# Substitutions in a helical minibinder against a DNA-binding protein

## The target surface and the starting design

The surface that this minibinder covers on its target, a DNA-binding protein, is built from helices and neighboring loops. Nonpolar side chains from proline, alanine, valine, leucine and phenylalanine lie alongside several acidic groups and an arginine.

Target sequence: MLYLLDADTLITGDRRAYPLRRFPVFWEWLRHQGTLGNVKIPLEQFEEVTSGRGDIVDWLCTEECRAALILAEDLDPALVADTTLQGYGPLDENGVELVGRDPFLVAYGRVEPGERTVVSFEVSKPGKQGANRKVPDVCRDFGVPCCSLFDMIEALDFTTAWQQP

The 80-residue starting binder: MERDAERIATLLAMAAKFKSALKKADDSGDDGDWEEVIALFRELRRAFRRFPNTGEYSKLRRQLYKFYLRRRLRELERAA

The two are predicted to dock like this:
């Protein structure tokens, strides 16, 4: 199973759940999961994180994190356009800006939907329409699994003792 | 470092050619112009594989995505 990280998973993960300065063992584990091929951040979401500032940005930009965590896969822009139209419907210019890079994340999941899970902190809101649709709801339309960071951590069996034999 | 500057200049020239081809294809709606856009993007993709930090590549990929989206929306409007 390949877990595909949304940008907010890293940002909110650092800010709210496992602050980098207080829980370095978690972030070392996350990078290790990247080297195993279990966890990746798509290029578009990587750019979203690194357009900001902070310790998480500095950490992610290291050569070790880039090598371990960036999904080096080429994605067909036609698949992203199809994902946008099928998942969000016809969008005007504001709608396209509002969805931002989310259609790319969903499209990466569509490449192998039984083998990939999108990781997002967004909460399902089935009543939202158009550009306001949430990542879990769009993923569901395509049969792409979606989970929280905490679901992923449990599935991959993180413990603070993970480096001990 | 001088080798990196030459590579960057080549990539920027390829990016400019791609952007020009996009504008031409948008203006004409011609399938041949669209095929040229796709061919140039494949060349860009191959060139960017040698540069792991690909912010410029991602921007160009997003431009192509929006281009496909506009084309698909126009097709839907004509069918209606």
């Amino acid at each position: 199973m390949l877990y595909l990280l949304d940008a907010d998973t890293l940002i909110t993960g650092d800010r709210r759940a496992y602050p980098l300065r207080r829980f370095p063992v978690f972030w070392e584990w996350l990078r290790h999961q990247g080297t195993l091929g279990n966890v990746k951040i798509p290029l578009e979401q990587f750019e979203e994180v690194t357009s900001g500032r902070g310790d998480i940005v500095d950490w992610l930009c290291t050569e070790e994190c880039r090598a371990a965590l960036i999904l080096a896969e080429d994605l067909d822009p036609a698949l992203v356009a199809d994902t946008t139209l099928q998942g969000y419907g016809p969008l005007d210019e504001n709608g396209v800006e509002l969805v931002g890079r989310d259609p790319f994340l969903v499209a990466y999941g569509r490449v192998e939907p039984g083998e990939r899970t999108v990781v997002s902190f967004e909460v399902s809101k089935p009543g939202k329409q158009g550009a306001n649709r949430k990542v879990p709801d769009v993923c569901r339309d395509f049969g792409v699994p979606c989970c929280s960071l905490f679901d992923m951590i449990e599935a991959l069996d993180f413990t603070t003792a993970w480096q001990q034999p | 470092m001088e080798r990196d500057a030459e590579r960057i200049a080549t990539l920027l020239a390829m990016a400019a050619k791609f952007k020009s081809a996009l504008k031409k294809a948008d203006d004409s709606g011609d399938d041949g112009d669209w095929e040229e856009v796709i061919a140039l993007f494949r060349e860009l993709r191959r060139a960017f594989r040698r540069f792991p930090n690909t912010g410029e590549y991602s921007k160009l990929r997003r431009q192509l995505y929006k281009f496909y989206l506009r084309r698909r929306l126009r097709e839907l409007e004509r069918a209606a």

All structures and outcomes here are computational predictions, and none has been confirmed by experiment.

The binder's third helix supplies most of the contacts. Its Leu64, Tyr65, Tyr68 and Leu69 cover the target from Pro77 to Leu85, while its Arg61 and Lys66 form salt bridges with target Glu44 and Glu97, respectively. From the second helix, binder Arg45 and Arg49 pair with target Asp74. Each step changes the best design so far and is compared with it.

## Step 1: Y57D+Y65W

Y57D+Y65W gives a predicted loss. In the starting design, binder Tyr57 hydrogen-bonds to target Asp74, while binder Tyr65 rests on target Val80, Ala81 and Phe104 and hydrogen-bonds to Thr84. The variant cannot be placed reliably on the target. Aspartate may repel Asp74, and tryptophan is bulkier and lacks tyrosine's hydroxyl, but the two effects cannot be separated.

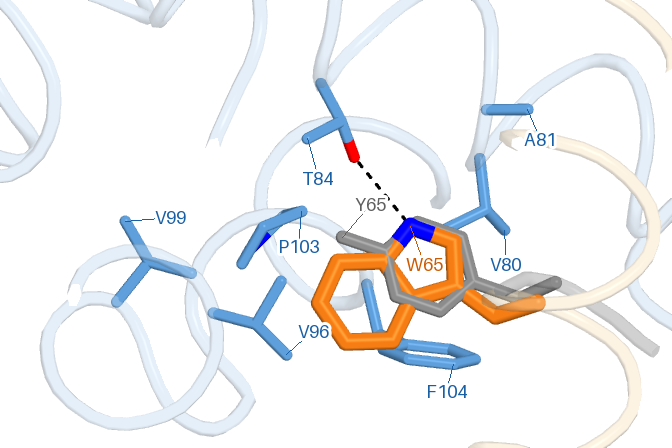
Y65W is shown near target Val80, Ala81, Thr84 and Phe104, with the old side chain gray, the new one orange and target residues blue. The close-ups each come from a single predicted structure, whose polar contacts are dashed; a bond that most other predictions lack is treated as absent in the text.

## Step 2: N53M+L69K

With N53M+L69K, predicted affinity falls sharply. Binder Asn53, in a loop, only grazes target Arg66, whereas binder Leu69 lies against target Thr84 and Leu85. No dependable pose emerges for the variant. A charge on that largely nonpolar patch is a plausible cost, although the methionine may contribute.

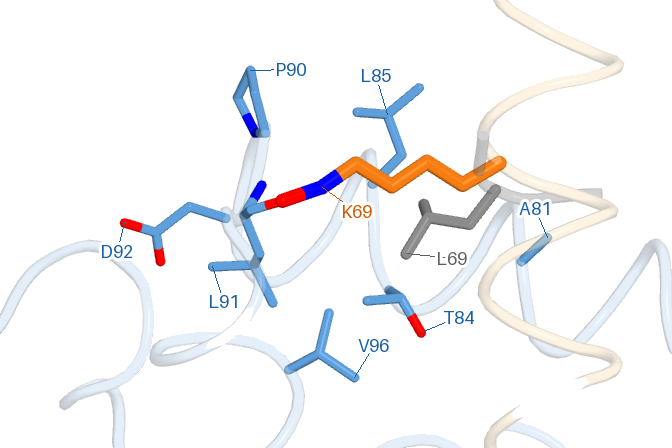
L69K is shown with target Thr84, Leu85 and Val96.

## Step 3: I38S

I38S underperforms in silico. Binder Ile38, in the second helix, has no consistent contact with the target, and the variant's pose is uncertain, so contacts do not explain the loss. A small polar residue might support the binder's own fold less well.

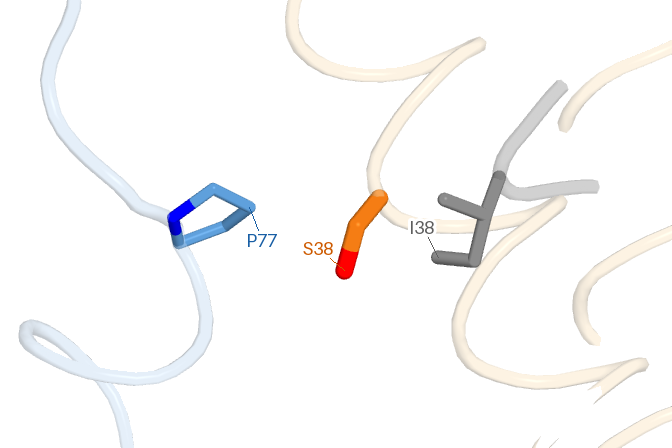
I38S is shown with target Pro77.

## Step 4: G55L

G55L brings a large predicted gain and is carried forward. Binder Gly55, early in the third helix, hardly reaches target Glu47, while leucine packs against it. Target Asp74 also gains packing from binder Tyr57 and a salt bridge from binder Arg61. Leucine offers more surface than glycine and forms helices more readily, so it may both extend the interface and steady this end of the helix.

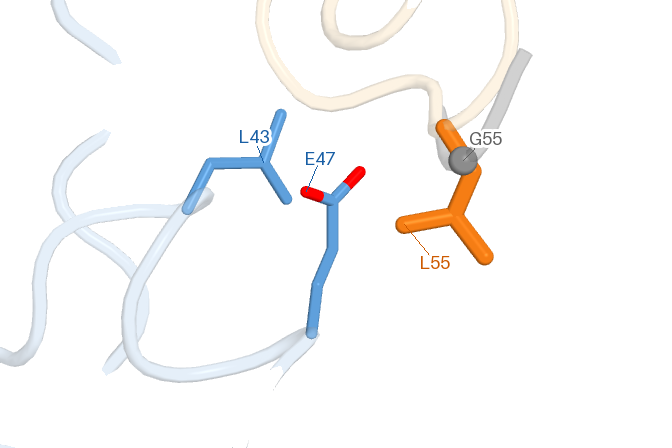
G55L is shown beside target Leu43 and Glu47.

## Step 5: R45H+N53I

R45H+N53I is disfavored by the calculation relative to the G55L design. Histidine replaces binder Arg45's salt bridge to target Asp74 with a hydrogen bond and packing. Binder residue 53 moves from target Ile70 to Leu43 and Ala72, and binder Pro52, Tyr57 and Arg61 each lose some packing. The new nonpolar contacts may not repay these losses, but neither substitution is tested alone.

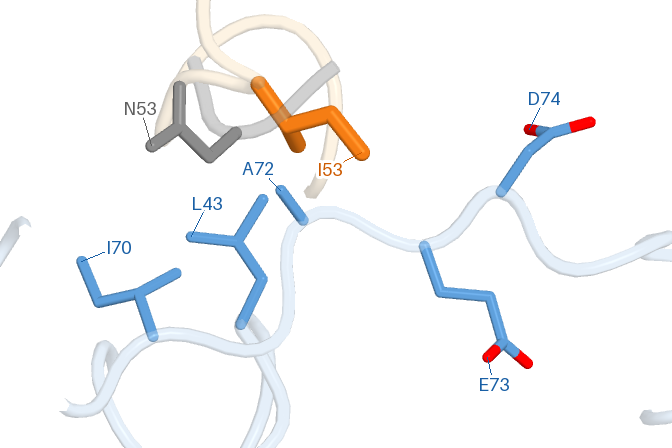
N53I is shown among target Leu43, Ile70 and Ala72.

## Step 6: R45M+S58D

The R45M+S58D variant is expected to be a much weaker binder. Methionine cannot keep binder Arg45's salt bridge and only brushes target Asp74. Binder Ser58 touches target Leu43 and hydrogen-bonds to Glu47; aspartate instead pairs with target Arg101 but sits against the like-charged Glu47. Binder Arg61 also loses its bridge to Asp74. A new salt bridge apparently need not compensate for disrupting existing ones.

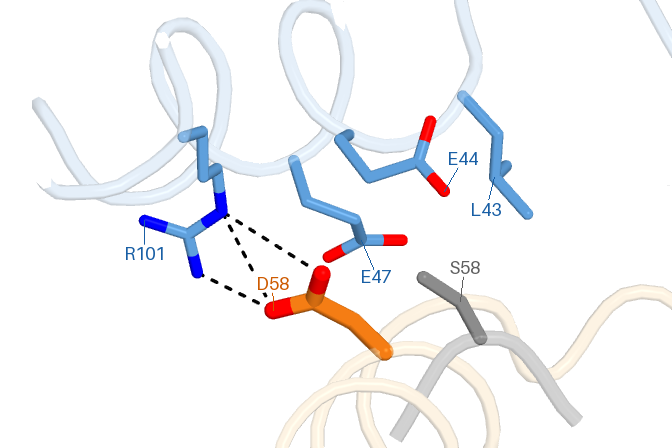
S58D is shown with target Leu43, Glu44, Glu47 and Arg101.

## Step 7: L64D

L64D produces a large predicted loss. Binder Leu64, in the third helix, covers the nonpolar ring of target Pro77, and the aspartate variant has no trustworthy pose. The likely cost is removing water from a carboxylate against a surface that offers it no polar partner.

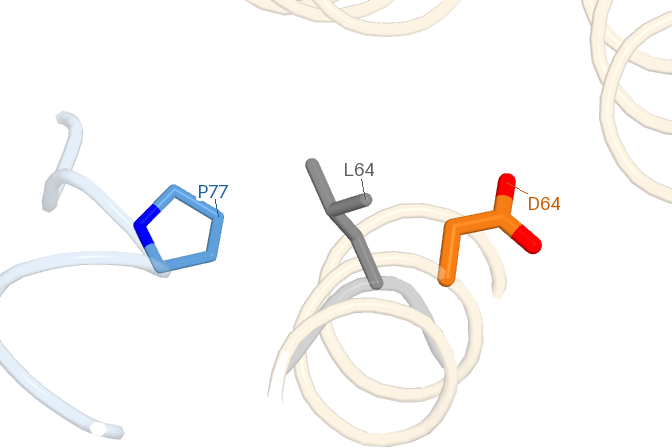
L64D is shown near target Pro77, with the variant laid onto the earlier design's pose.

## Step 8: N53F+R61Y

Predicted affinity falls steeply with N53F+R61Y. Binder Asn53 touches target Ile70, while binder Arg61 bridges target Glu44 and Asp74, lies against Leu75 and Pro77, and hydrogen-bonds to Tyr108. The variant's placement is unresolved. Neutral tyrosine cannot reproduce those salt bridges, which suggests a cause without excluding the phenylalanine.

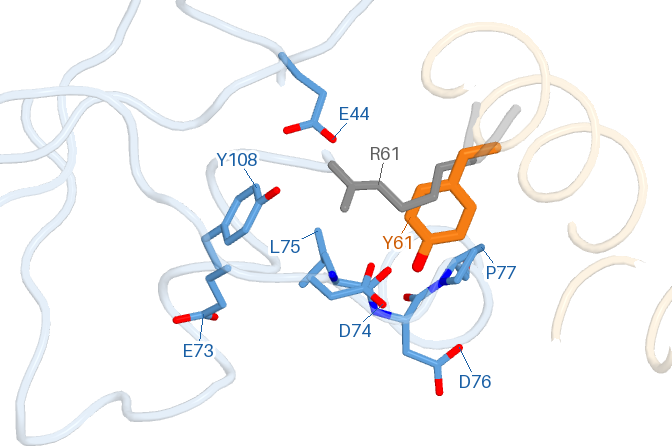
R61Y is overlaid on the earlier design's pose, among target Glu44, Asp74, Leu75, Pro77 and Tyr108.

## Step 9: L64G

The calculation disfavors L64G. Glycine leaves only a trace of leucine's contact with target Pro77, and binder Arg61, Lys66 and Tyr68 lose packing, although binder Arg45 gains contacts with target Asp76 and Pro77. The loss is smaller than with L64D, suggesting that removing the nonpolar side chain is costly and introducing a negative charge is costlier.

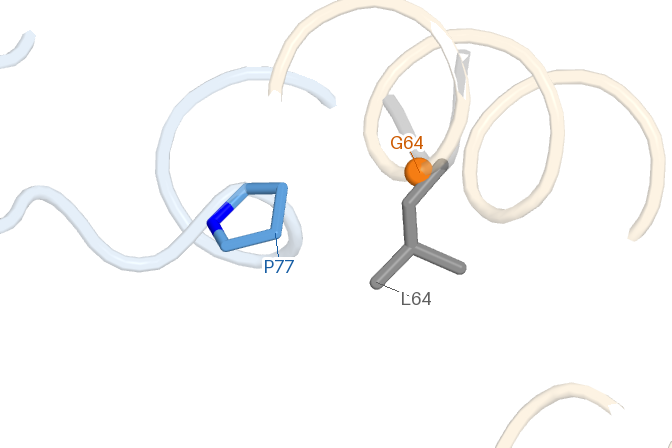
L64G is shown next to target Pro77.

## Step 10: P52G+N53R

P52G+N53R outperforms the best design so far in silico, and both substitutions are kept alongside G55L. Binder Pro52 and Asn53 touch target Ala72 and Ile70, respectively, yet neither replacement holds a steady contact. Elsewhere, binder Arg49 gains packing on target Asp74, binder Leu55 shifts from target Glu47 to Phe46, and binder Phe41 leaves target Pro77. These exchanges do not clearly explain the gain. The altered loop may let the helices settle better, but neither substitution can be credited alone.

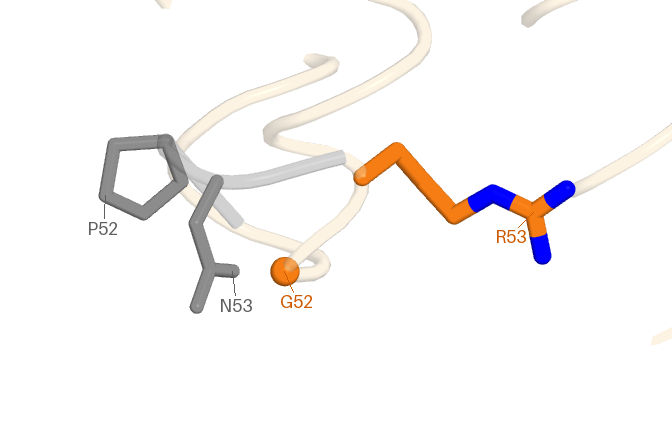
P52G+N53R is shown with the old binder laid onto the new pose and no target residue close enough to draw.

## Step 11: L73Q

L73Q lowers predicted affinity. Binder Leu73, late in the third helix, rests on target Pro90. Glutamine keeps that contact and adds a hydrogen bond to the backbone of target Leu91. Meanwhile, target Asp74 gains a salt bridge from binder Arg49 and loses packing from binder Tyr57. The new hydrogen bond may be worth little because it replaces bonds to water.

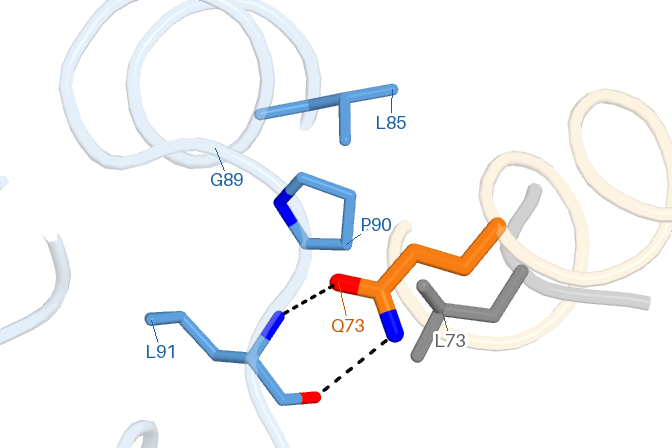
L73Q is shown with target Leu85, Pro90 and Leu91.

## Step 12: S58A+R61Q

S58A+R61Q is strongly disfavored by the calculation. Alanine retains binder Ser58's contact with target Leu43 and adds Glu47. Glutamine, however, trades the whole network of binder Arg61 for packing on target Phe104, and binder Tyr57 lets go of target Asp74. The missing arginine is the likelier cause, though this pair alone cannot establish that.

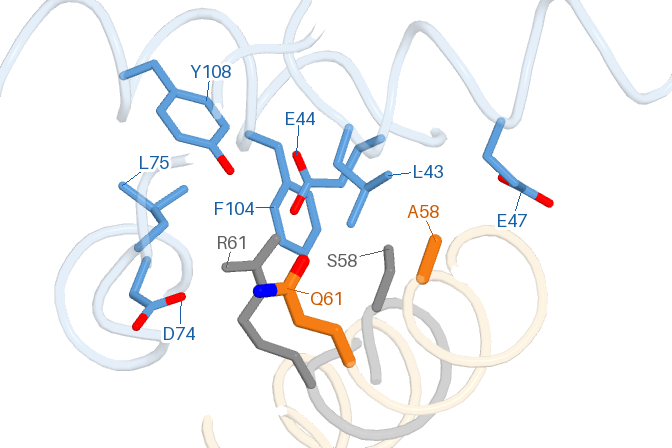
S58A+R61Q is shown with target Leu43, Glu44, Glu47, Asp74 and Phe104.

## Step 13: L76R

L76R is expected to make a weaker binder. Near the end of the binder's third helix, leucine and arginine both lie against target Leu85. Farther away, binder Tyr57 and Arg62 lose packing on target Asp74 and Arg101, respectively, while binder Leu55 regains target Glu47. The local contact does not explain the loss, though a nonpolar partner may suit Leu85 better.

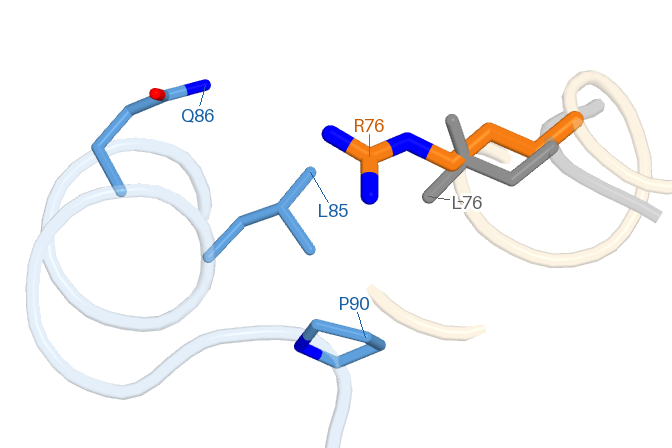
L76R is shown near target Leu85, Gln86 and Pro90.

## Step 14: R45K+L64D

R45K+L64D underperforms by a wide margin in silico. The original residues, binder Arg45 and Leu64, meet target Asp74 and Pro77, respectively, and the variant has no reliable pose. Lysine preserves the positive charge, whereas L64D alone causes a large predicted loss in step 7, so the aspartate is probably enough to explain this one.

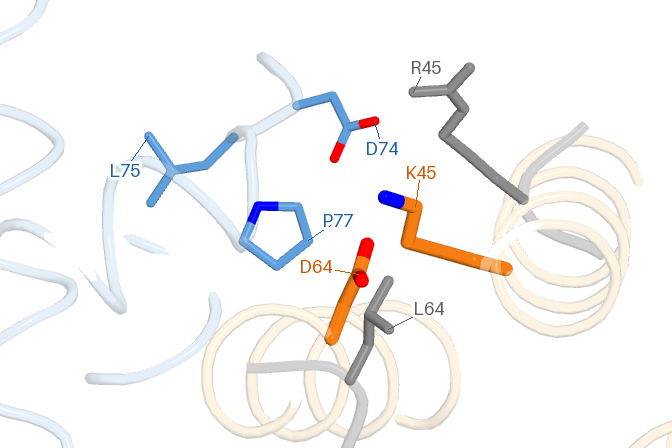
R45K+L64D is laid onto the earlier design's pose beside target Asp74, Leu75 and Pro77.

## Step 15: R61Q

R61Q alone gives a large predicted loss. Glutamine touches and hydrogen-bonds to target Glu44, but arginine's salt bridges to target Glu44 and Asp74 are gone. The pose shifts: binder Arg45 now pairs with Glu44, and binder Tyr57 loses its hydrogen bond to Asp74. A loss like that in step 12 therefore does not require S58A, and arginine's reach and charge probably help hold the binder in position.

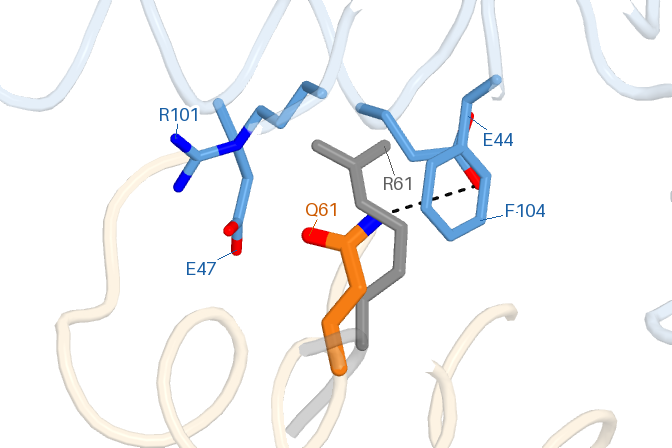
R61Q is shown with target Glu44, Glu47, Arg101 and Phe104, with the old binder laid onto the new pose.

## The resulting design: P52G+N53R+G55L

The best design overall combines steps 4 and 10. It is expected to be a much stronger binder than the starting design, and its interface is modelled with confidence.

Final sequence: MERDAERIATLLAMAAKFKSALKKADDSGDDGDWEEVIALFRELRRAFRRFGRTLEYSKLRRQLYKFYLRRRLRELERAA

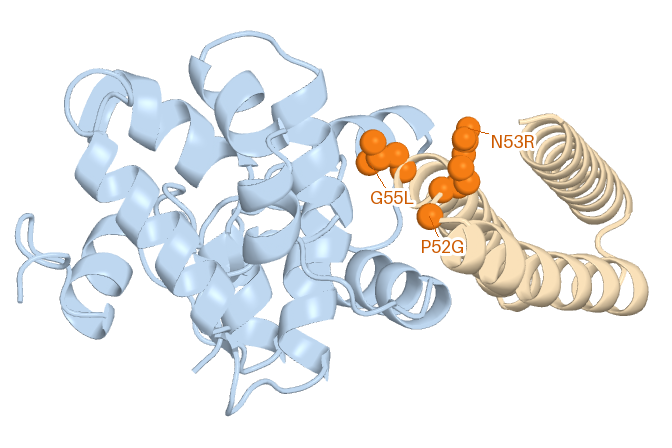
The whole final complex is shown with the target pale blue, the binder pale orange and the side chains that differ from the start as orange spheres.

## What this target wants from a binder

The predictions favor a helix that offers positive charge to the target's acidic patch and nonpolar side chains to the adjoining surface. At binder position 61 they favor arginine, which spans target Glu44 and Asp74. Binder Arg45 and Tyr57 also engage Asp74, although they are changed only in paired substitutions.

Along the nonpolar surface, leucine is preferred over the alternatives tried at binder positions 55, 64, 73 and 76. These meet, in turn, target Leu43 with Phe46, then Pro77, Pro90 and Leu85. Binder Tyr65 and Leu69 fill the middle of this surface, again with evidence only from pairs. In the binder's loop, Gly52 and Arg53 are favored together despite making no steady target contact.

The predictions argue against replacing binder Arg61 with a neutral residue, removing the side chain at position 64, or putting polar or charged groups in place of the contacting leucines. They also caution against judging a substitution by a new hydrogen bond or salt bridge without checking what the rest of the interface gives up.